# Designing a minibinder against a peptidyl-prolyl isomerase

The target is a peptidyl-prolyl cis-trans isomerase from Chloroflexota.

Target sequence: MVIDPAKKYVATFHTDVGDFQVELFAAQAPQTVNNFVFLAREGFYNNTTFHRVIRDFMAQGGDPTGTGTGGPGYKFADERGALSLKHDRAGILSMANAGANTNGSQFFITFGPTPHLNGKHGVFGVVTSGMDVVQSIRERDPGRAREPGTGISSIEITEQ

Starting binder sequence: QREMTSNELTKALSKALNEVGGAEGFDELSHEEAVRLLRKYGVDPEEALRSLRENPEAWADDPFLDPESRAAIIRRLER

Folding the sequences together gives this model.
């Protein structure tokens, strides 16, 4: 474990459309936050994209292949604390998956409430600054798009 | 008549699932109730069924239409 769950962790996303900050729920979702912080510090998310973005729903990223099928080469179990948190507003940071216990590297950020995802996707953070930047991420359908999605240059972790 | 994009279909089916409480709620619907629910959200039930069954690779990694949810929709839309 590379985090201390008793400490505050903030992720700063450096993107093609600006910066935004996400408070990570290290106390509530320590395993999920630990995975995200580990990958961010290793540079795993560097030069990735928001490869799938659905207007008024969410922006999905964290796949270095940009295809929706990529991940870190491992999967980890759904964390009870993460599953208990709600997709109740815009700016929720949550794990993307392919069903129960298939968490890898991919995540999404909500553009509004998505309660049908509650109990199925582990919530592990919330946007605290730059929601206007998040809202400016352009829609992208990976089945039709001819260009890469909005770029993520890096995700910087600050421990407080 | 216009074929829905993957994004449009995922968004609409996600709303339908939310209204009924997920895969379990969808499985409690009759065929006719499932058809009405999809049409409420602008989804042609035959197109949805065809897309979910004939393009399994398109949906294998869709985080918002998990395998359980897709199976429930297919079961209820089949006669």
């Amino acid at each position: 474990m590379v985090i201390d769950p008793a400490k505050k962790y903030v992720a700063t996303f450096h993107t093609d459309v600006g910066d935004f900050q996400v408070e990570l729920f290290a106390a509530q979702a320590p395993q999920t936050v630990n995975n995200f912080v580990f990958l961010a510090r290793e540079g795993f998310y560097n030069n990735t994209t928001f490869h799938r973005v659905i207007r008024d729903f969410m922006a999905q990223g964290g796949d270095p292949t940009g295809t929706g099928t990529g991940g870190p080469g491992y999967k980890f179990a759904d964390e009870r604390g993460a599953l208990s948190l709600k997709h109740d507003r815009a700016g929720i940071l949550s794990m993307a998956n392919a069903g129960a216990n298939t968490n890898g590297s991919q995540f999404f950020i909500t553009f509004g409430p998505t309660p049908h995802l509650n109990g199925k996707h582990g919530v592990f953070g919330v946007v605290t600054s730059g929601m206007d930047v998040v809202q400016s991420i352009r829609e992208r359908d990976p089945g039709r798009a001819r260009e890469p999605g909005t770029g993520i240059s890096s995700i910087e972790i600050t421990e407080q | 008549q216009r074929e829905m994009t993957s994004n449009e279909l995922t968004k609409a089916l996600s709303k339908a699932l939310n209204e009924v409480g997920g895969a379990e709620g969808f499985d409690e619907l009759s065929h006719e109730e499932a058809v009405r629910l999809l049409r409420k959200y602008g989804v042609d039930p035959e197109e949805a069924l065809r897309s979910l069954r004939e393009n399994p690779e398109a949906w294998a990694d869709d985080p918002f239409l998990d395998p359980e949810s897709r199976a429930a929709i297919i079961r209820r839309l089949e006669r």

All structures and binding outcomes here are computational predictions, and none has been measured.

## 1. S6M

S6M leaves the modelled interaction about as strong as in the starting design, which remains the baseline. Ser6, in the binder's first helix, hydrogen bonds to target Arg52, whereas methionine only grazes that residue. The hydrogen bond therefore seems dispensable.

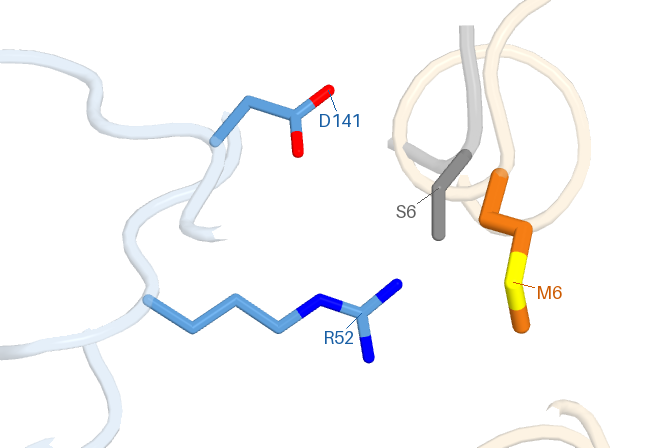
S6M, with the old side chain in gray, the new one in orange, and target Arg52 and Asp141 in blue. Dashes in these pictures mark polar contacts in a single prediction; the text goes by what most predictions agree on, which may be fewer bonds.

## 2. K11I/N18Y/F64L

K11I/N18Y/F64L is expected to hurt, and the baseline stays. On the binder's first helix, Lys11 forms a salt bridge with target Asp56, and Asn18 rests against target Pro115 and His116. The binder's loop residue Phe64 sits among target Phe57, Met58, Phe108 and Leu117. The variant cannot be placed reliably on the target, so its contacts are unknown and no single edit can be blamed.

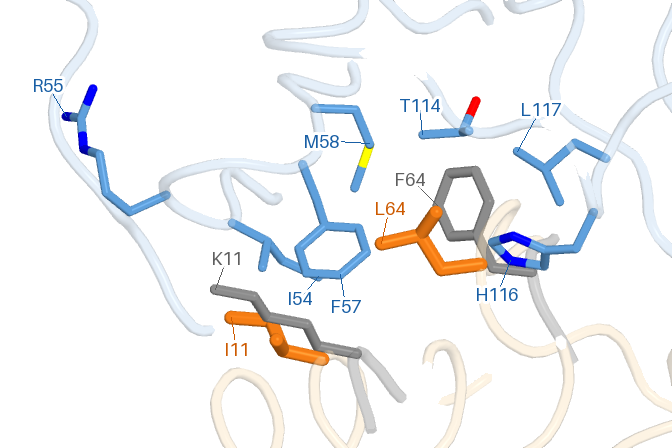
F64L and K11I, with target residues including Ile54, Arg55, Phe57, Met58 and Leu117.

## 3. S6M/N18D/S69T

With S6M/N18D/S69T, the modelled interaction gets stronger, and this variant becomes the baseline. Binder Asp18 keeps asparagine's packing against target Pro115 and His116 and adds hydrogen bonds to the histidine's backbone and side chain. Binder Met6 and Thr69, the latter in the sixth helix, give up hydrogen bonds to target Arg52 and Lys120 respectively, and binder Ser14 loses its packing against His116.

N18D is a plausible source of the gain, since a carboxylate accepts hydrogen bonds well and S6M alone changes little, but this variant does not separate the edits.

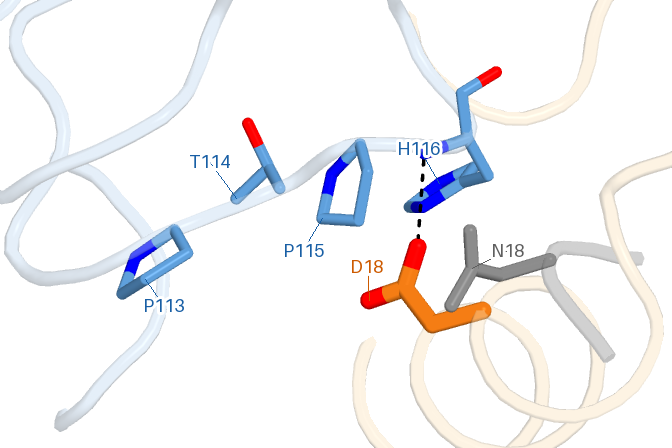
N18D beside target Pro113, Thr114, Pro115 and His116.

## 4. P67A

P67A is expected to help greatly and is carried forward. Neither proline nor alanine at this position in the binder's sixth helix keeps a lasting contact with the target, so contacts do not explain the gain. Removing proline's backbone restriction may let the helix and the preceding loop settle more favorably.

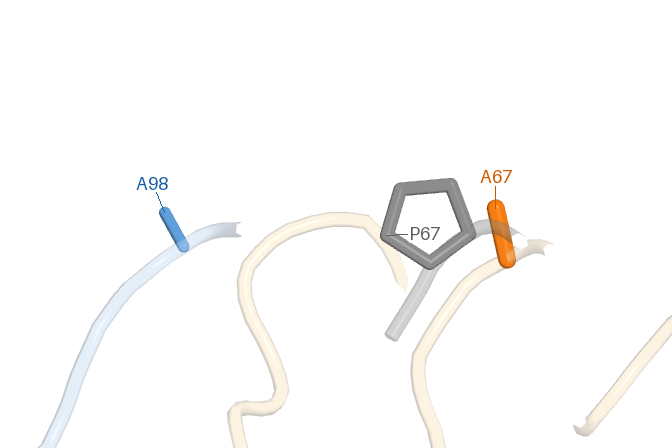
P67A, shown with target Ala98.

## 5. D66Y

The modelled interaction gets much weaker with D66Y, so the edit is dropped. Asp66, in the binder loop that carries Phe64, forms a salt bridge with target Lys120. Tyrosine lies against that lysine but cannot pair with its charge, and the salt bridge from binder Glu68 to Lys120 also disappears. Elsewhere, binder Thr5 gains a hydrogen bond to target Asp141, while binder Arg2 nears the similarly charged target Arg144. The lost charge pairing is the likeliest cost.

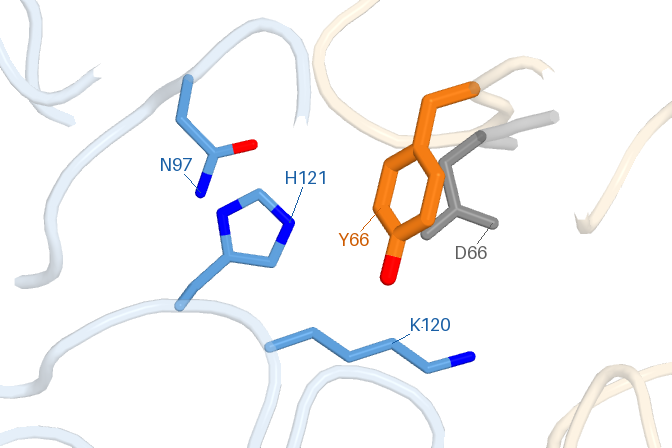
D66Y near target Asn97, Lys120 and His121.

## 6. S14T

S14T is expected to hurt badly, and serine stays. In the baseline, Ser14 on the binder's first helix lies against target Phe57 and hydrogen bonds to target His116. Threonine touches both but loses the hydrogen bond. It still has a hydroxyl, so its extra methyl group may keep that hydroxyl from pointing toward the histidine.

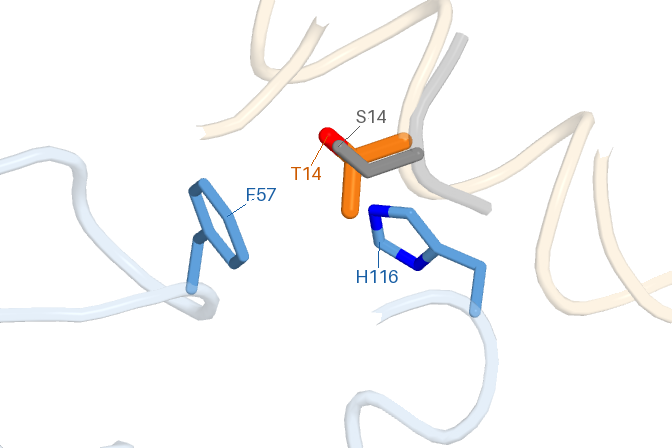
S14T with target Phe57 and His116.

## 7. N7Y

N7Y makes the modelled interaction much weaker and is not kept. Asn7, in the binder's first helix, hydrogen bonds to target Arg52 and the backbone of target Arg140. Tyrosine bonds instead to target Glu139 and the Val53 backbone, and packs more broadly. Meanwhile, binder Lys11 loses its bonds to target Arg55 and Asp56, and binder Thr10 leaves target Phe57. The large ring probably shifts the helix, costing more than its own contacts repay.

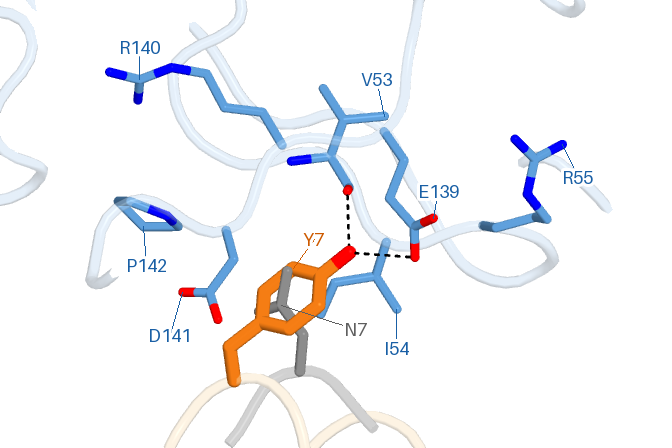
N7Y among target residues including Val53, Ile54, Glu139, Arg140 and Asp141.

## 8. N55H

N55H is expected to make little difference, and the baseline is unchanged. Binder position 55 lies in a loop where neither asparagine nor histidine consistently reaches the target, which fits the neutral result.

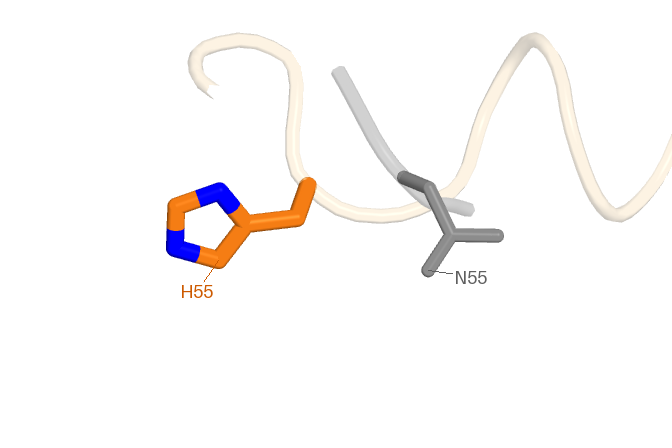
N55H, with no target residue near enough to draw.

## 9. D18S/D62E/P63I

Under D18S/D62E/P63I, the modelled interaction gets weaker, and none of the edits is retained. Binder Ser18 still hydrogen bonds to the target's His116 side chain, but loses the bond to its backbone and the packing against Thr114 and His116. In the binder loop, Glu62 preserves the salt bridge with target Arg52, while Ile63 keeps a backbone hydrogen bond to target His121 and adds contact with target Asn97.

Binder Phe64 gains a backbone hydrogen bond to His116, but binder Asn7 and Thr10 lose hydrogen bonds to target Arg140 and Arg52 respectively. A loosened first helix could explain the result, though the responsible edit is unclear.

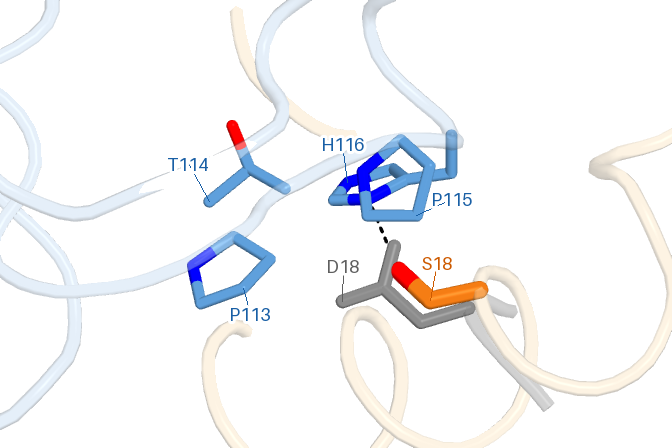
D18S alongside target Pro113, Thr114, Pro115 and His116.

## 10. F64R

F64R is expected to hurt severely, so phenylalanine remains. Binder Phe64 occupies a largely hydrophobic pocket formed by target Phe57, Met58, Gln60, Phe108 and Leu117. No trustworthy bound arrangement emerges for the arginine variant. Burying a charge among these side chains, near target Arg52, would presumably be costly.

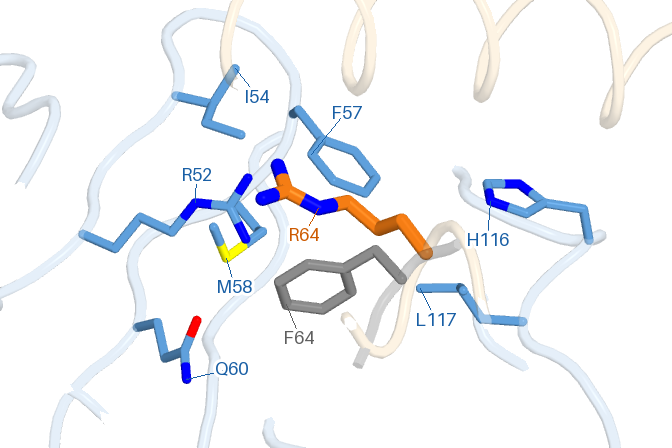
The F64R variant laid onto the baseline's pose, with target residues including Arg52, Phe57, Met58, Gln60 and Leu117.

## 11. L65I

L65I strengthens the modelled interaction and joins the baseline. This binder loop position has no persistent target contact with either side chain. The only new feature, binder Arg2 approaching target Arg144, should be repulsive, so contacts do not account for the gain. Isoleucine branches close to the backbone and might steady the loop beside binder Phe64.

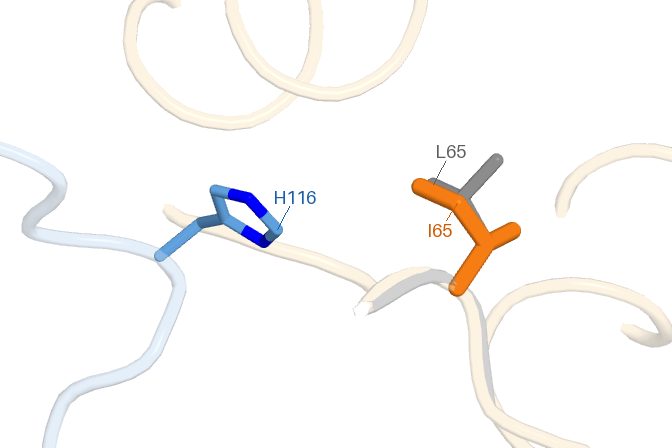
L65I, shown with target His116.

## 12. D18W/G22H/P63T

The modelled interaction gets far weaker with D18W/G22H/P63T, and the baseline holds. Binder Trp18 contacts only target Pro115, losing aspartate's packing against target Thr114 and His116 and its hydrogen bond to the His116 backbone. In the binder's loops, His22 now packs against His116 and bonds to its backbone, where glycine hardly reaches, and Thr63 adds hydrogen bonds to target Asn97 and His121. Binder Phe64 loses contact with target Gln60. Removing Asp18 may outweigh the additions, although the edits are only tested together.

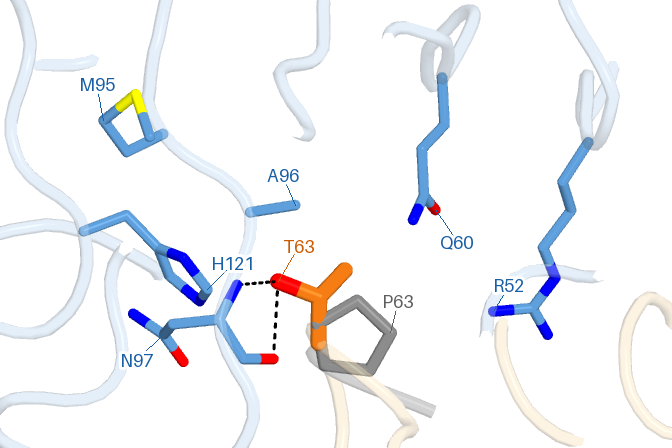
P63T with target residues including Gln60, Ala96, Asn97 and His121.

## 13. D18G

D18G is expected to hurt greatly and is discarded. Without a side chain, binder Gly18 merely brushes target Pro115 and His116, losing the contact with target Thr114 and the hydrogen bond to the His116 backbone. Binder Pro63 gains contact with target Asn97. This single edit shows that position 18 matters in the model, probably through aspartate's contacts, though glycine may also destabilize the helix.

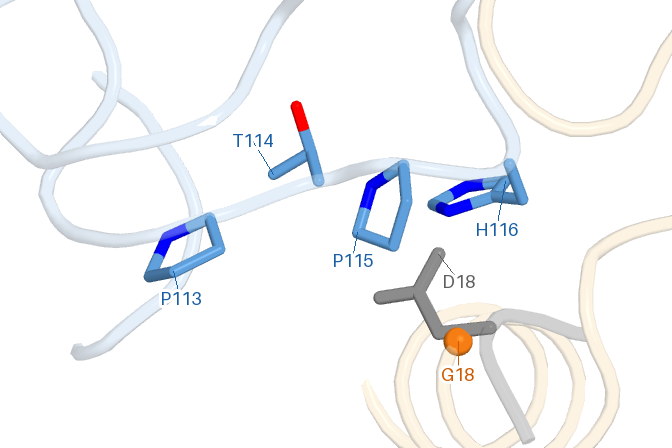
D18G next to target Pro113, Thr114, Pro115 and His116.

## 14. E46D

With E46D, the modelled interaction stays about the same, and the edit is not carried forward. Position 46 is in the binder's fourth helix, where neither acid engages the target, so shortening the side chain has little at the interface to disturb.

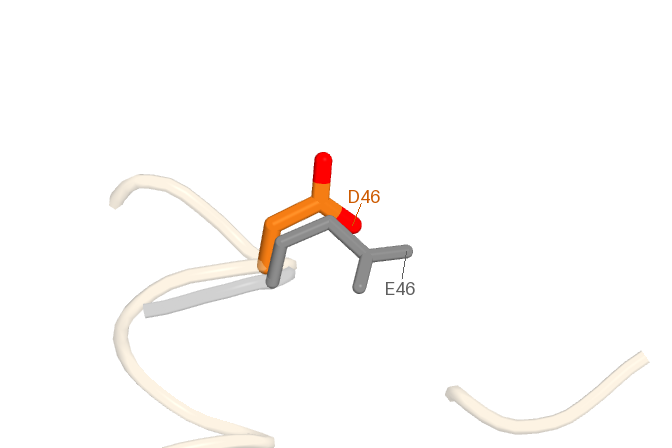
E46D, too far from the target for any target residue to appear.

## 15. D66L

D66L makes the modelled interaction much weaker, leaving the baseline in place. Binder Leu66 packs against target Ala98 and Lys120 but cannot make aspartate's salt bridge. Binder Pro63 gains contact with target Ala96, and binder Arg2 moves away from target Arg144, yet neither change compensates. As with D66Y, the result suggests that packing is a poor substitute for negative charge here.

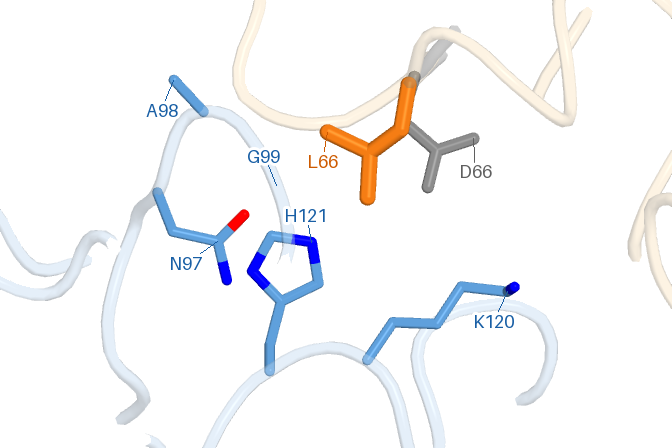
D66L near target Asn97, Ala98, Gly99, Lys120 and His121.

## 16. N7Y/S14Q/F64M

N7Y/S14Q/F64M is expected to hurt badly and is set aside. It replaces binder Asn7 and Ser14, which hydrogen bond to target Arg52 and His116 respectively, along with the ring that fills the hydrophobic pocket. The variant's placement is too uncertain to reveal new contacts. N7Y is very damaging alone, so the separate effects of S14Q and F64M remain unknown.

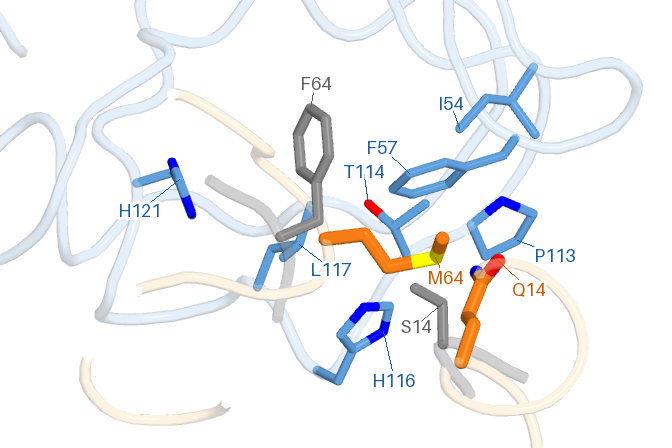
F64M and S14Q, with target residues including Ile54, Phe57, His116 and Leu117.

## 17. S14L

The modelled interaction gets far weaker with S14L, and serine is kept. Binder Leu14 touches target Phe57 and His116 but has no hydroxyl to bond with the histidine. Further along the helix, binder Leu17 loses contact with His116, and binder Asp18 with target Thr114 and Pro115, although binder Asn7 gains hydrogen bonds to target Val53 and Asp141. Together with S14T, this suggests a tight space suited to a small hydrogen-bonding residue.

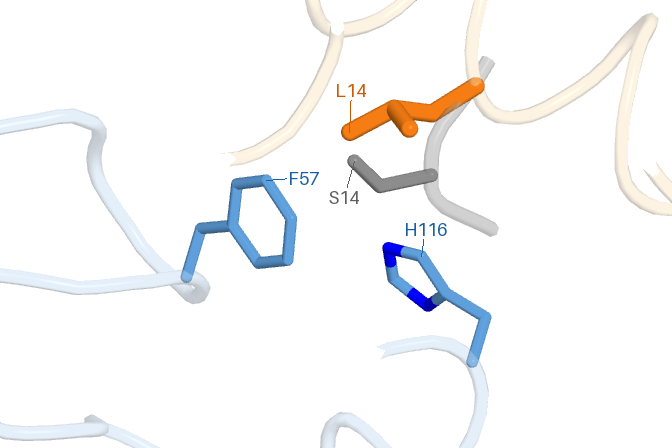
S14L beside target Phe57 and His116.

## 18. K11E

K11E is expected to hurt severely and is not adopted. Binder Lys11 rests on target Ile54, hydrogen bonds to the target's Arg55 backbone and pairs with target Asp56. Glutamate keeps only the packing and brings its negative charge close to target Asp56 and Glu139. Exchanging attraction for repulsion probably explains the loss.

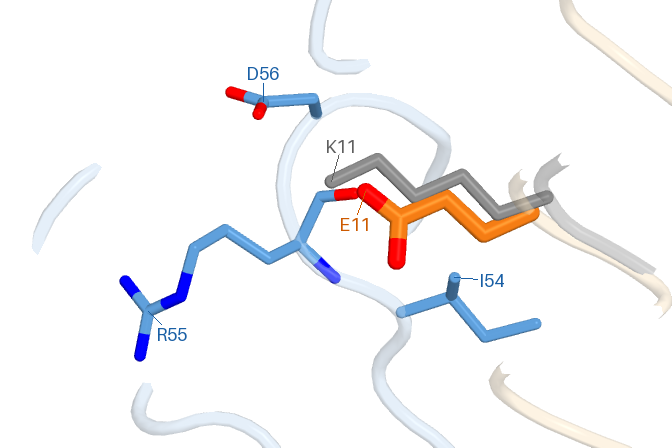
K11E with target Ile54, Arg55 and Asp56.

## The final design and what the predictions favor

The best design is variant 11, which carries S6M/N18D/L65I/P67A/S69T relative to the start and is predicted to bind much more strongly.

Final sequence: QREMTMNELTKALSKALDEVGGAEGFDELSHEEAVRLLRKYGVDPEEALRSLRENPEAWADDPFIDAETRAAIIRRLER

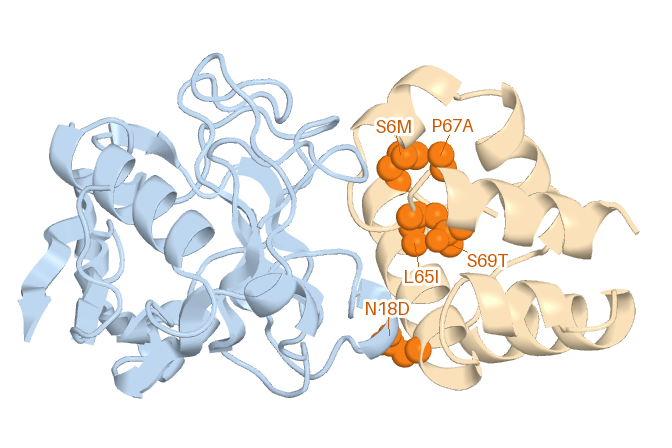
The whole final complex, with the target in pale blue, the binder in pale orange and the side chains that differ from the start as orange spheres.

In this confidently modelled complex, the binder's first helix and the loop around Phe64 carry most of the interface. Along the helix, the predictions favor compact polar side chains: Asn7 and Thr10 bonding to target Arg52, Ser14 fitting against target Phe57 and His116, and Asp18 reaching the His116 backbone. Binder position 11 is best served by a positive charge facing target Asp56.

In the loop, they favor keeping aromatic Phe64 in the target's hydrophobic pocket, flanked by acids: binder Asp62 for target Arg52, and binder Asp66, backed by nearby Glu68, for target Lys120. Binder Ile65 and Ala67 are favored without steady target contacts, perhaps because they shape this segment.

The predictions disfavor a bulky ring at binder position 7, a negative charge at 11, side chains larger than serine at 14, glycine at 18, arginine at 64, and hydrophobic replacements for the acid at 66. On this target, added packing is not expected to repay the loss of these well-placed hydrogen bonds and salt bridges.